# Nanobody variants against the immunity protein CdiI

The target is CdiI, an immunity protein from Gammaproteobacteria.

Target sequence: MNKLLLSWSISQKGGTKKSNCWDDIVNFLDNLRLSSGCVTVDKLDDENYLISEIQVRMEKGFYLVTFLNEKDEVMSINDLKQPDEKVLILGDYWPASQLTKDFDLVVKIFKEFFDTGNVSTDLLN

Starting nanobody (VHH) sequence: EVQLLESGGGEVQPGGSLRLSCAASGFPFRLYGMSWYRQAPGKQREWVSTISADGITDYAESVKGRFTISRDNAKNTLYLQMSSLRAEDTAVYYCAKGIGIGGKPIKLESDFTYWGQGTLVTVKP

Numbering is sequential along each chain and follows no antibody scheme. The site on CdiI is mostly strands, which carry hydrophobic L68 and V74 and polar S9, T40, E53 and R57, together with loop residues such as L50. The nanobody meets it through CDR1, CDR3 and its N-terminus. All structures and effects described here come from computation rather than experiment.

## L31I

The CDR1 replacement L31I is predicted to diminish binding sharply. Leucine rests against target V74, whereas the isoleucine mutant cannot be placed reliably on CdiI. Branching next to the backbone may fit poorly here, although there are no dependable new contacts to confirm this. L31 stays.

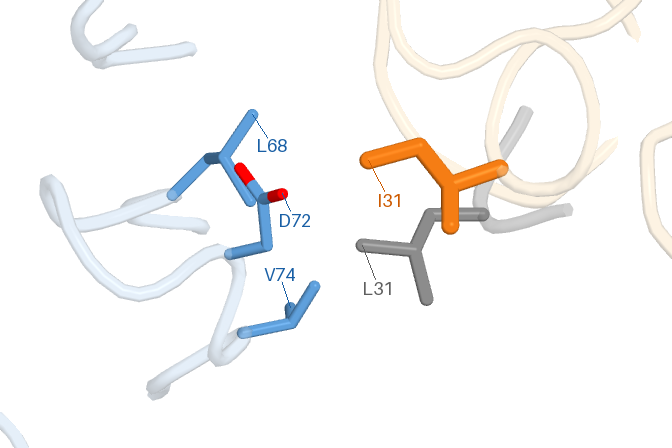
L31I, with the old side chain in gray, the new one in orange and target L68, D72 and V74 in blue. These views use one predicted model apiece and draw its polar contacts as dashes; the discussion ignores those that don't recur across predictions.

## D111E

With D111E in CDR3, the mutant ranks far higher and becomes the best design so far. Aspartate makes no lasting target contact, and the longer glutamate only grazes target S9. Its binder neighbor S110, however, gains a hydrogen bond to S9, so the benefit may come indirectly from a better-seated loop.

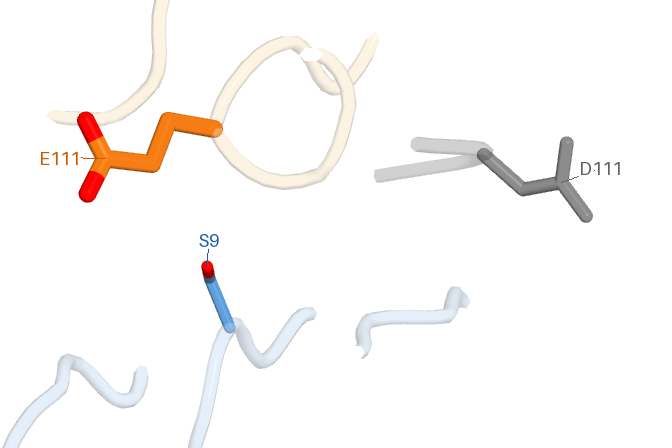
D111E near target S9, with the old binder laid onto the new pose.

## K104Y

K104Y, in CDR3, is predicted to impair binding and is dropped. Lysine lies against target D92 and hydrogen-bonds to it through the backbone. Tyrosine keeps the packing but loses the bond, and removing a positive charge beside an aspartate may add to the cost.

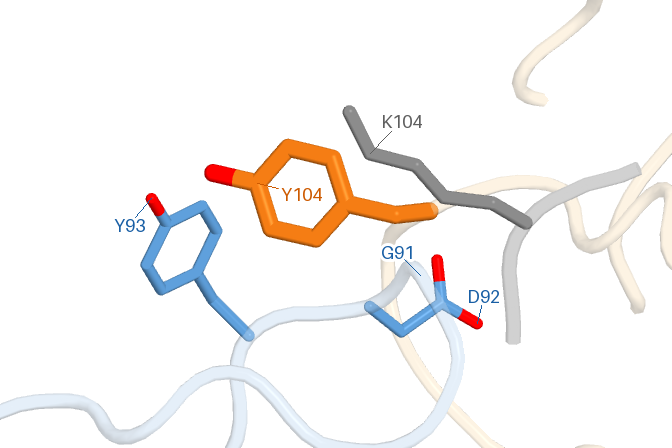
K104Y beside target G91, D92 and Y93.

## I101V and P105N

The CDR3 double mutant I101V/P105N is predicted to bind better, and both replacements carry forward. Valine preserves isoleucine's packing against target L68 and V74 and its backbone hydrogen bond to R57. Where proline had no stable contact, asparagine sits against target G91 and hydrogen-bonds to its backbone and to D92. Binder I99 also gains packing against target S7 and W8, while binder Y114 loses a hydrogen bond to target D42. This mutant alone cannot divide the credit between the replacements.

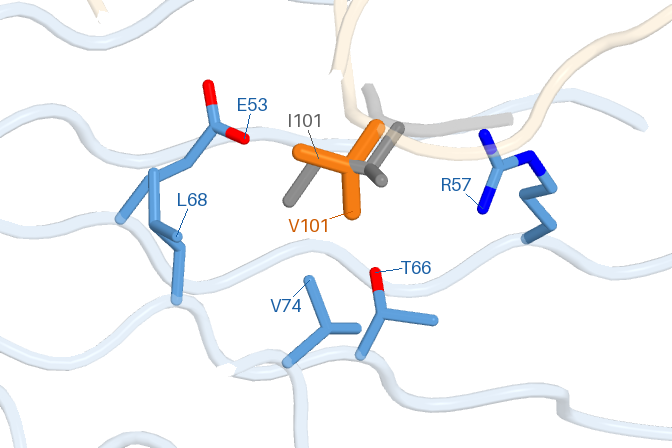
I101V among target E53, R57, T66, L68 and V74.

## G26Y

G26Y in CDR1 leaves predicted binding about the same, so glycine stays. Tyrosine retains the backbone hydrogen bond with target L50 and adds packing against Y49, which binder F27 and P28 now also contact. Meanwhile, the binder's N-terminus trades its original contacts with target E47 and N48 for a different backbone bond to N48. The gains and losses may cancel.

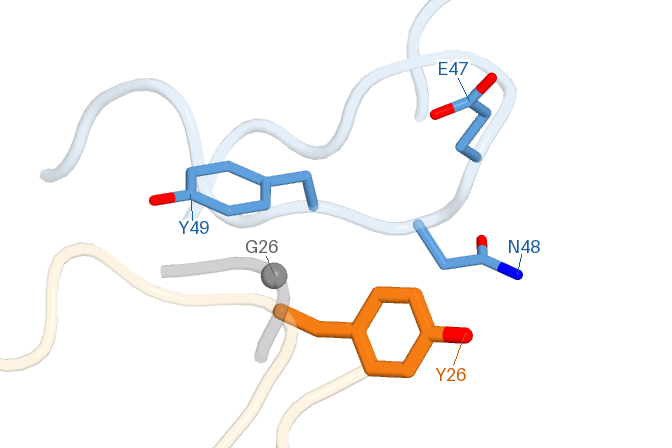
G26Y alongside target E47, N48 and Y49.

## R30S

The CDR1 mutant R30S ranks about level with the best design so far and is not kept. Arginine only brushes target D72, and serine has no steady partner, suggesting that this positive charge contributes little.

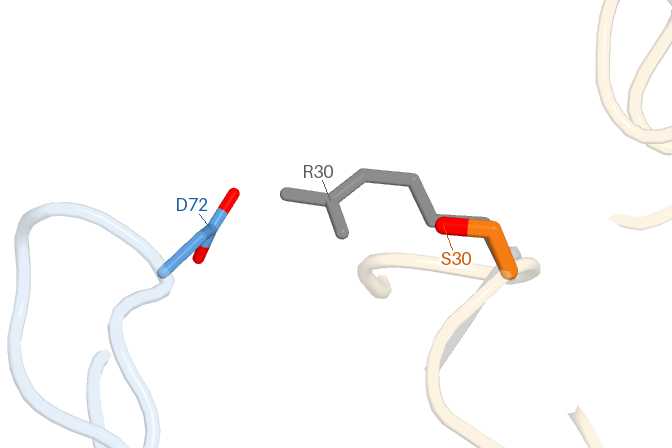
R30S near target D72.

## G102L

G102L in CDR3 is predicted to boost binding and joins the best design so far. Glycine lightly touches target R57, and leucine extends that glancing contact to V74 and W94. A little extra hydrophobic cover could help, but such faint contacts do not fully explain the gain.

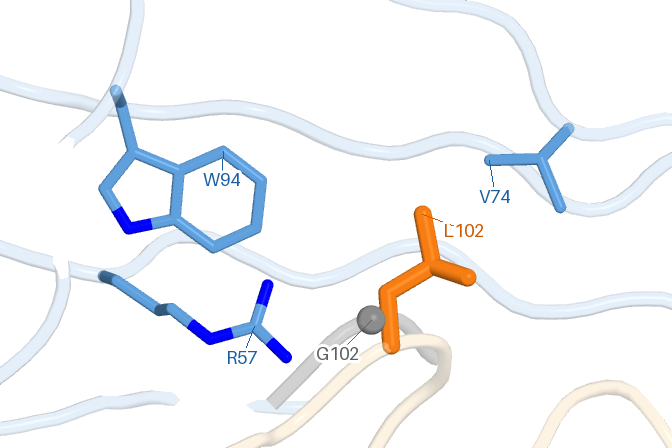
G102L with target R57, V74 and W94.

## K104G and N105G

Together, K104G and N105G rank lower, and neither is kept. G104 retains the backbone hydrogen bond to target D92 but loses lysine's packing. G105 gives up asparagine's hydrogen bonds to target G91 and D92 and merely skims L90 and D92, while binder S110 loses packing against target S9. Both the missing side chains and the flexibility of added glycines could contribute.

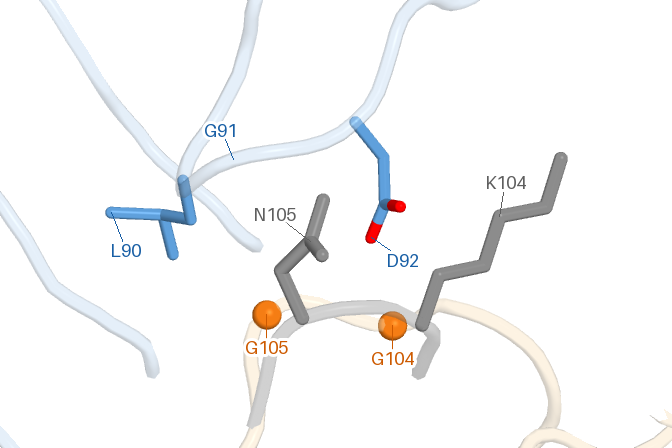
K104G and N105G near target L90, G91 and D92.

## P28Y

The CDR1 mutant P28Y is predicted to bind far worse, so proline remains. Its compact ring nestles against target L68 and D72, whereas tyrosine yields no trustworthy model of the complex. The aromatic ring may be too large, or CDR1 may depend on proline's rigid backbone.

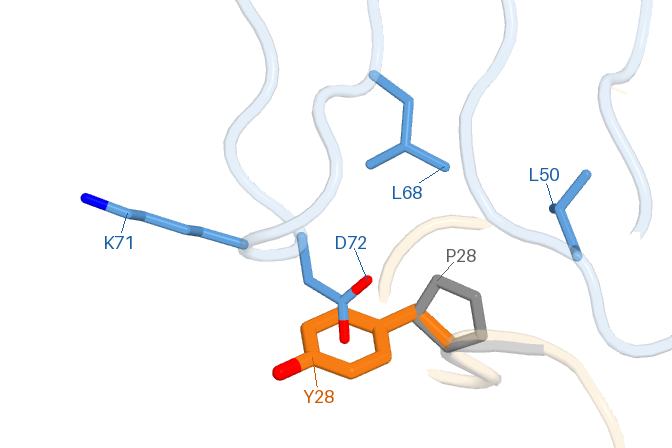
P28Y laid onto the earlier design's pose, with target L50, L68, K71 and D72.

## G100Q

G100Q in CDR3 is predicted to impair binding severely and is set aside. Glycine lies in light contact with target T40, E53, Q55 and R57. Glutamine presses against R57, but the flanking backbone hydrogen bonds disappear, from binder I99 to target T40 and from binder V101 to target E53. Target V74 also exchanges packing with binder L31 for packing with L102. The added side chain probably displaces the loop from the strands.

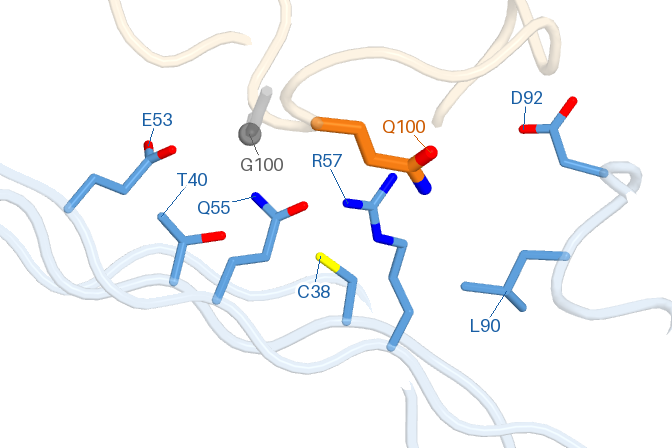
G100Q amid target residues including T40, E53, Q55 and R57.

## I99L and L108I

Combining I99L and L108I in CDR3 is predicted to diminish binding, and both are dropped. I99 fits against target S7, W8 and C38 and makes a backbone hydrogen bond to T40, whereas leucine touches this patch only loosely. Position 108 stays against target Q12 with either residue. Binder N105 and S110 also lose packing against target G91 and S9, respectively. The contacts point toward position 99, but neither replacement is tested alone.

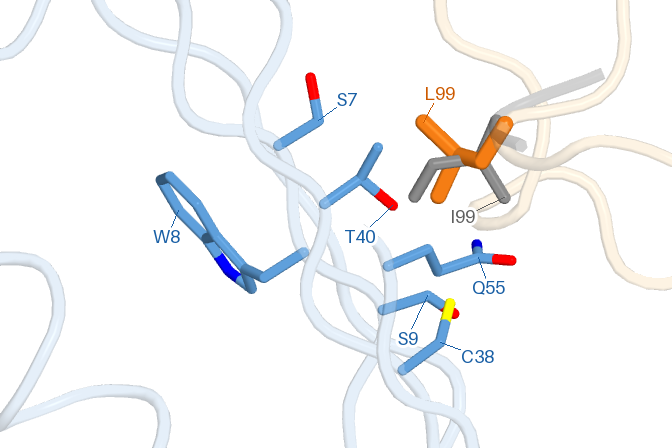
I99L with target S7, W8, S9, C38, T40 and Q55.

## G100H and G103Y

The CDR3 mutant carrying G100H and G103Y ranks far lower, so both glycines stay. In place of their faint contacts, histidine packs against and hydrogen-bonds to target R57, and tyrosine leans on target D92. Yet binder L31, Y32 and I99 lose packing against target V74, L50 and S7, respectively. The added bulk seems to gain local contacts at the expense of the wider fit.

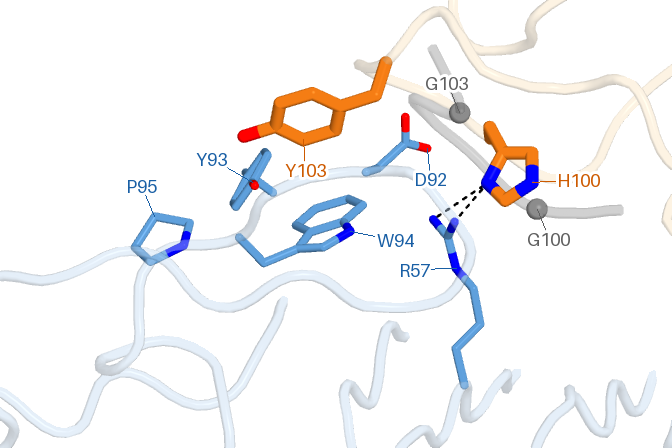
G100H and G103Y near target R57, D92, Y93, W94 and P95, with the old binder laid onto the new pose.

## V101F

With V101F, the nanobody is predicted to bind far worse, and valine is retained. Phenylalanine still meets target L68 and V74 and adds packing against E53 and T66, but the backbone hydrogen bond to E53 is lost. In CDR1, P28 loses its packing against target L68, and L31 against D72 and V74. Despite some new contacts elsewhere in CDR3, the ring appears to crowd a patch that the two loops share.

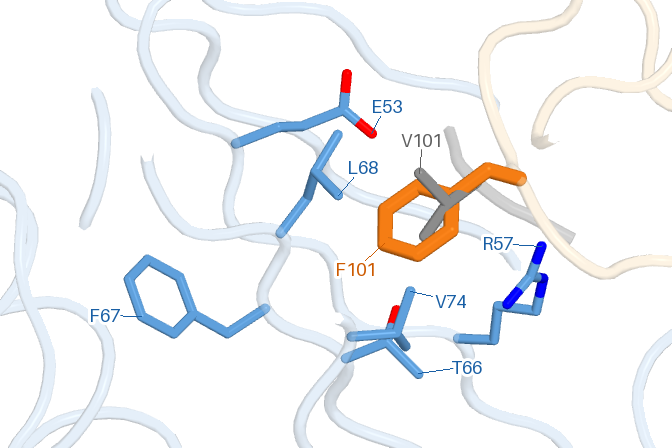
V101F among target E53, R57, T66, F67, L68 and V74.

## V101I

V101I, which restores the starting residue, ranks far lower and is not adopted. Isoleucine packs against target L68 and V74 as valine does, but lacks the backbone hydrogen bond to E53. Binder I99 trades its hydrogen bond to target T40 for packing, and binder S110 loses packing against target S9 and K13. This single replacement shows that valine matters in the current design, probably because even one extra carbon disturbs the loop's seating.

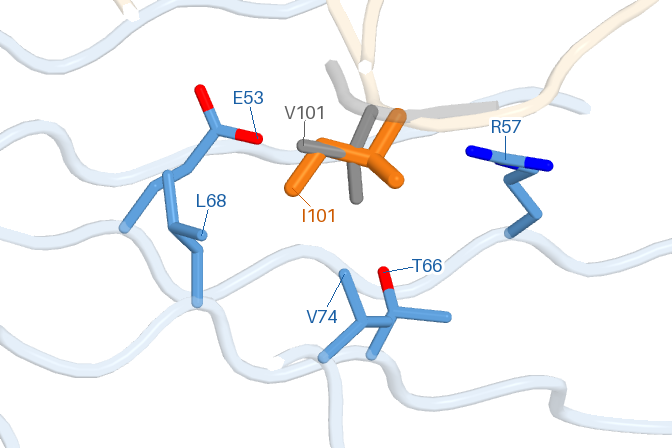
V101I with target E53, R57, T66, L68 and V74.

## T113L

T113L, late in CDR3, is predicted to diminish binding greatly, so threonine stays. Both side chains only graze target S7 and T16, with leucine also reaching D42. The larger change is at binder I99, which loses its packing against target S7 and W8 and its hydrogen bond to T40. Small, polar threonine may support the loop shape that positions I99.

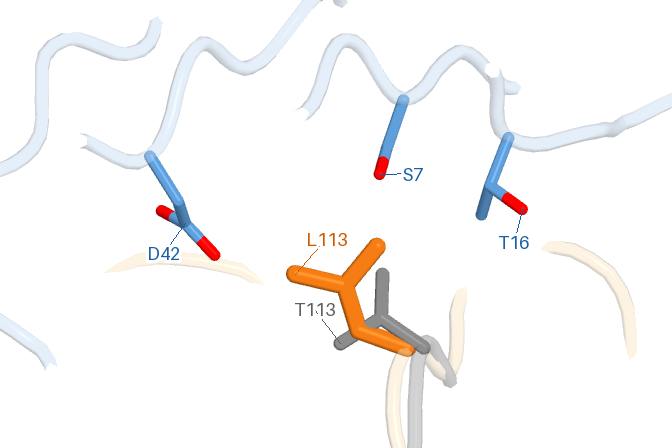
T113L near target S7, T16 and D42.

## G100S

The G100S mutant is predicted to bind far worse and is discarded. Of glycine's light contacts, serine keeps those with target Q55 and R57. Binder I99 gains a backbone hydrogen bond to target Q55 but loses packing against W8, and the backbone bonds to target T40 and E53 vanish, as with glutamine. Every mutant with a side chain at position 100 ranks far lower, suggesting that the loop needs glycine's size or backbone freedom.

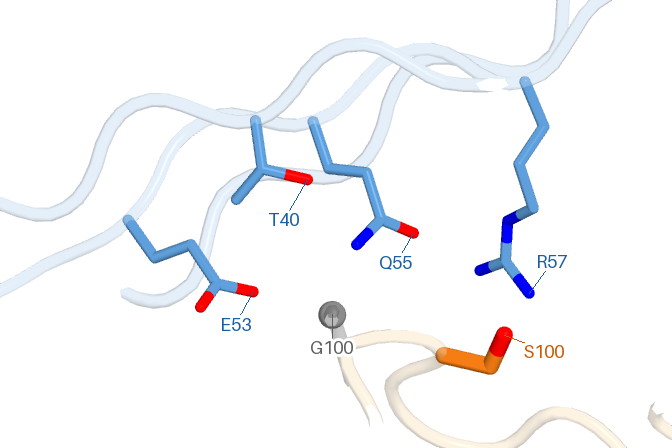
G100S beside target T40, E53, Q55 and R57.

## I56R and K104G

Pairing I56R in CDR2 with K104G in CDR3 leaves the ranking essentially unchanged, and neither carries forward. I56 has no persistent target contact, whereas arginine forms a salt bridge with target D92. G104 keeps its backbone bond to D92 without lysine's packing. Binder N105 loses its side-chain bond to D92, and binder L102 gains a backbone bond to target R57. The salt bridge may offset the losses, but its effect is not isolated.

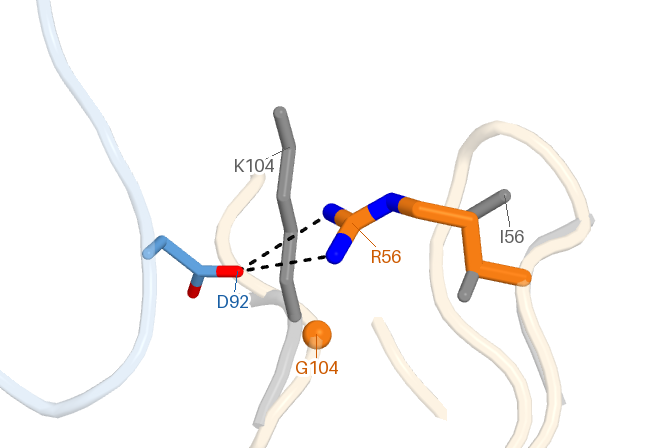
I56R and K104G around target D92.

## The design with I101V, G102L, P105N and D111E

The best design overall carries I101V, G102L, P105N and D111E. It ranks far higher than the start, and its interface is modelled with confidence.

Final sequence: EVQLLESGGGEVQPGGSLRLSCAASGFPFRLYGMSWYRQAPGKQREWVSTISADGITDYAESVKGRFTISRDNAKNTLYLQMSSLRAEDTAVYYCAKGIGVLGKNIKLESEFTYWGQGTLVTVKP

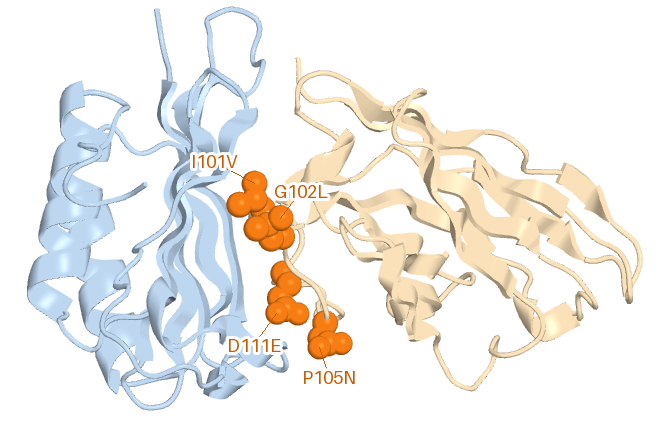
The final complex, with CdiI in pale blue, the nanobody in pale orange and the side chains that differ from the start as orange spheres.

The predictions favor compact hydrophobic side chains over target L68 and V74, supplied by binder P28, L31 and V101. Beside them, binder Y32 hydrogen-bonds to target E53. In CDR3, they favor I99, G100 and V101, a stretch that brings the binder's backbone within hydrogen-bonding reach of target T40, E53 and R57, followed by leucine at 102.

At the polar margins, the preferred design sets K104 and N105 against target D92, with N105 also bonding to G91. Glutamate at binder position 111 and threonine at 113 appear to help indirectly, by supporting the contacts of S110 and I99.

The predictions argue against a side chain at binder position 100, anything larger than valine at 101, tyrosine at 28 or 104, isoleucine at 31 and leucine at 113. On this target, added bulk tends to rank lower when it costs CDR3 its backbone hydrogen bonds or CDR1 its packing.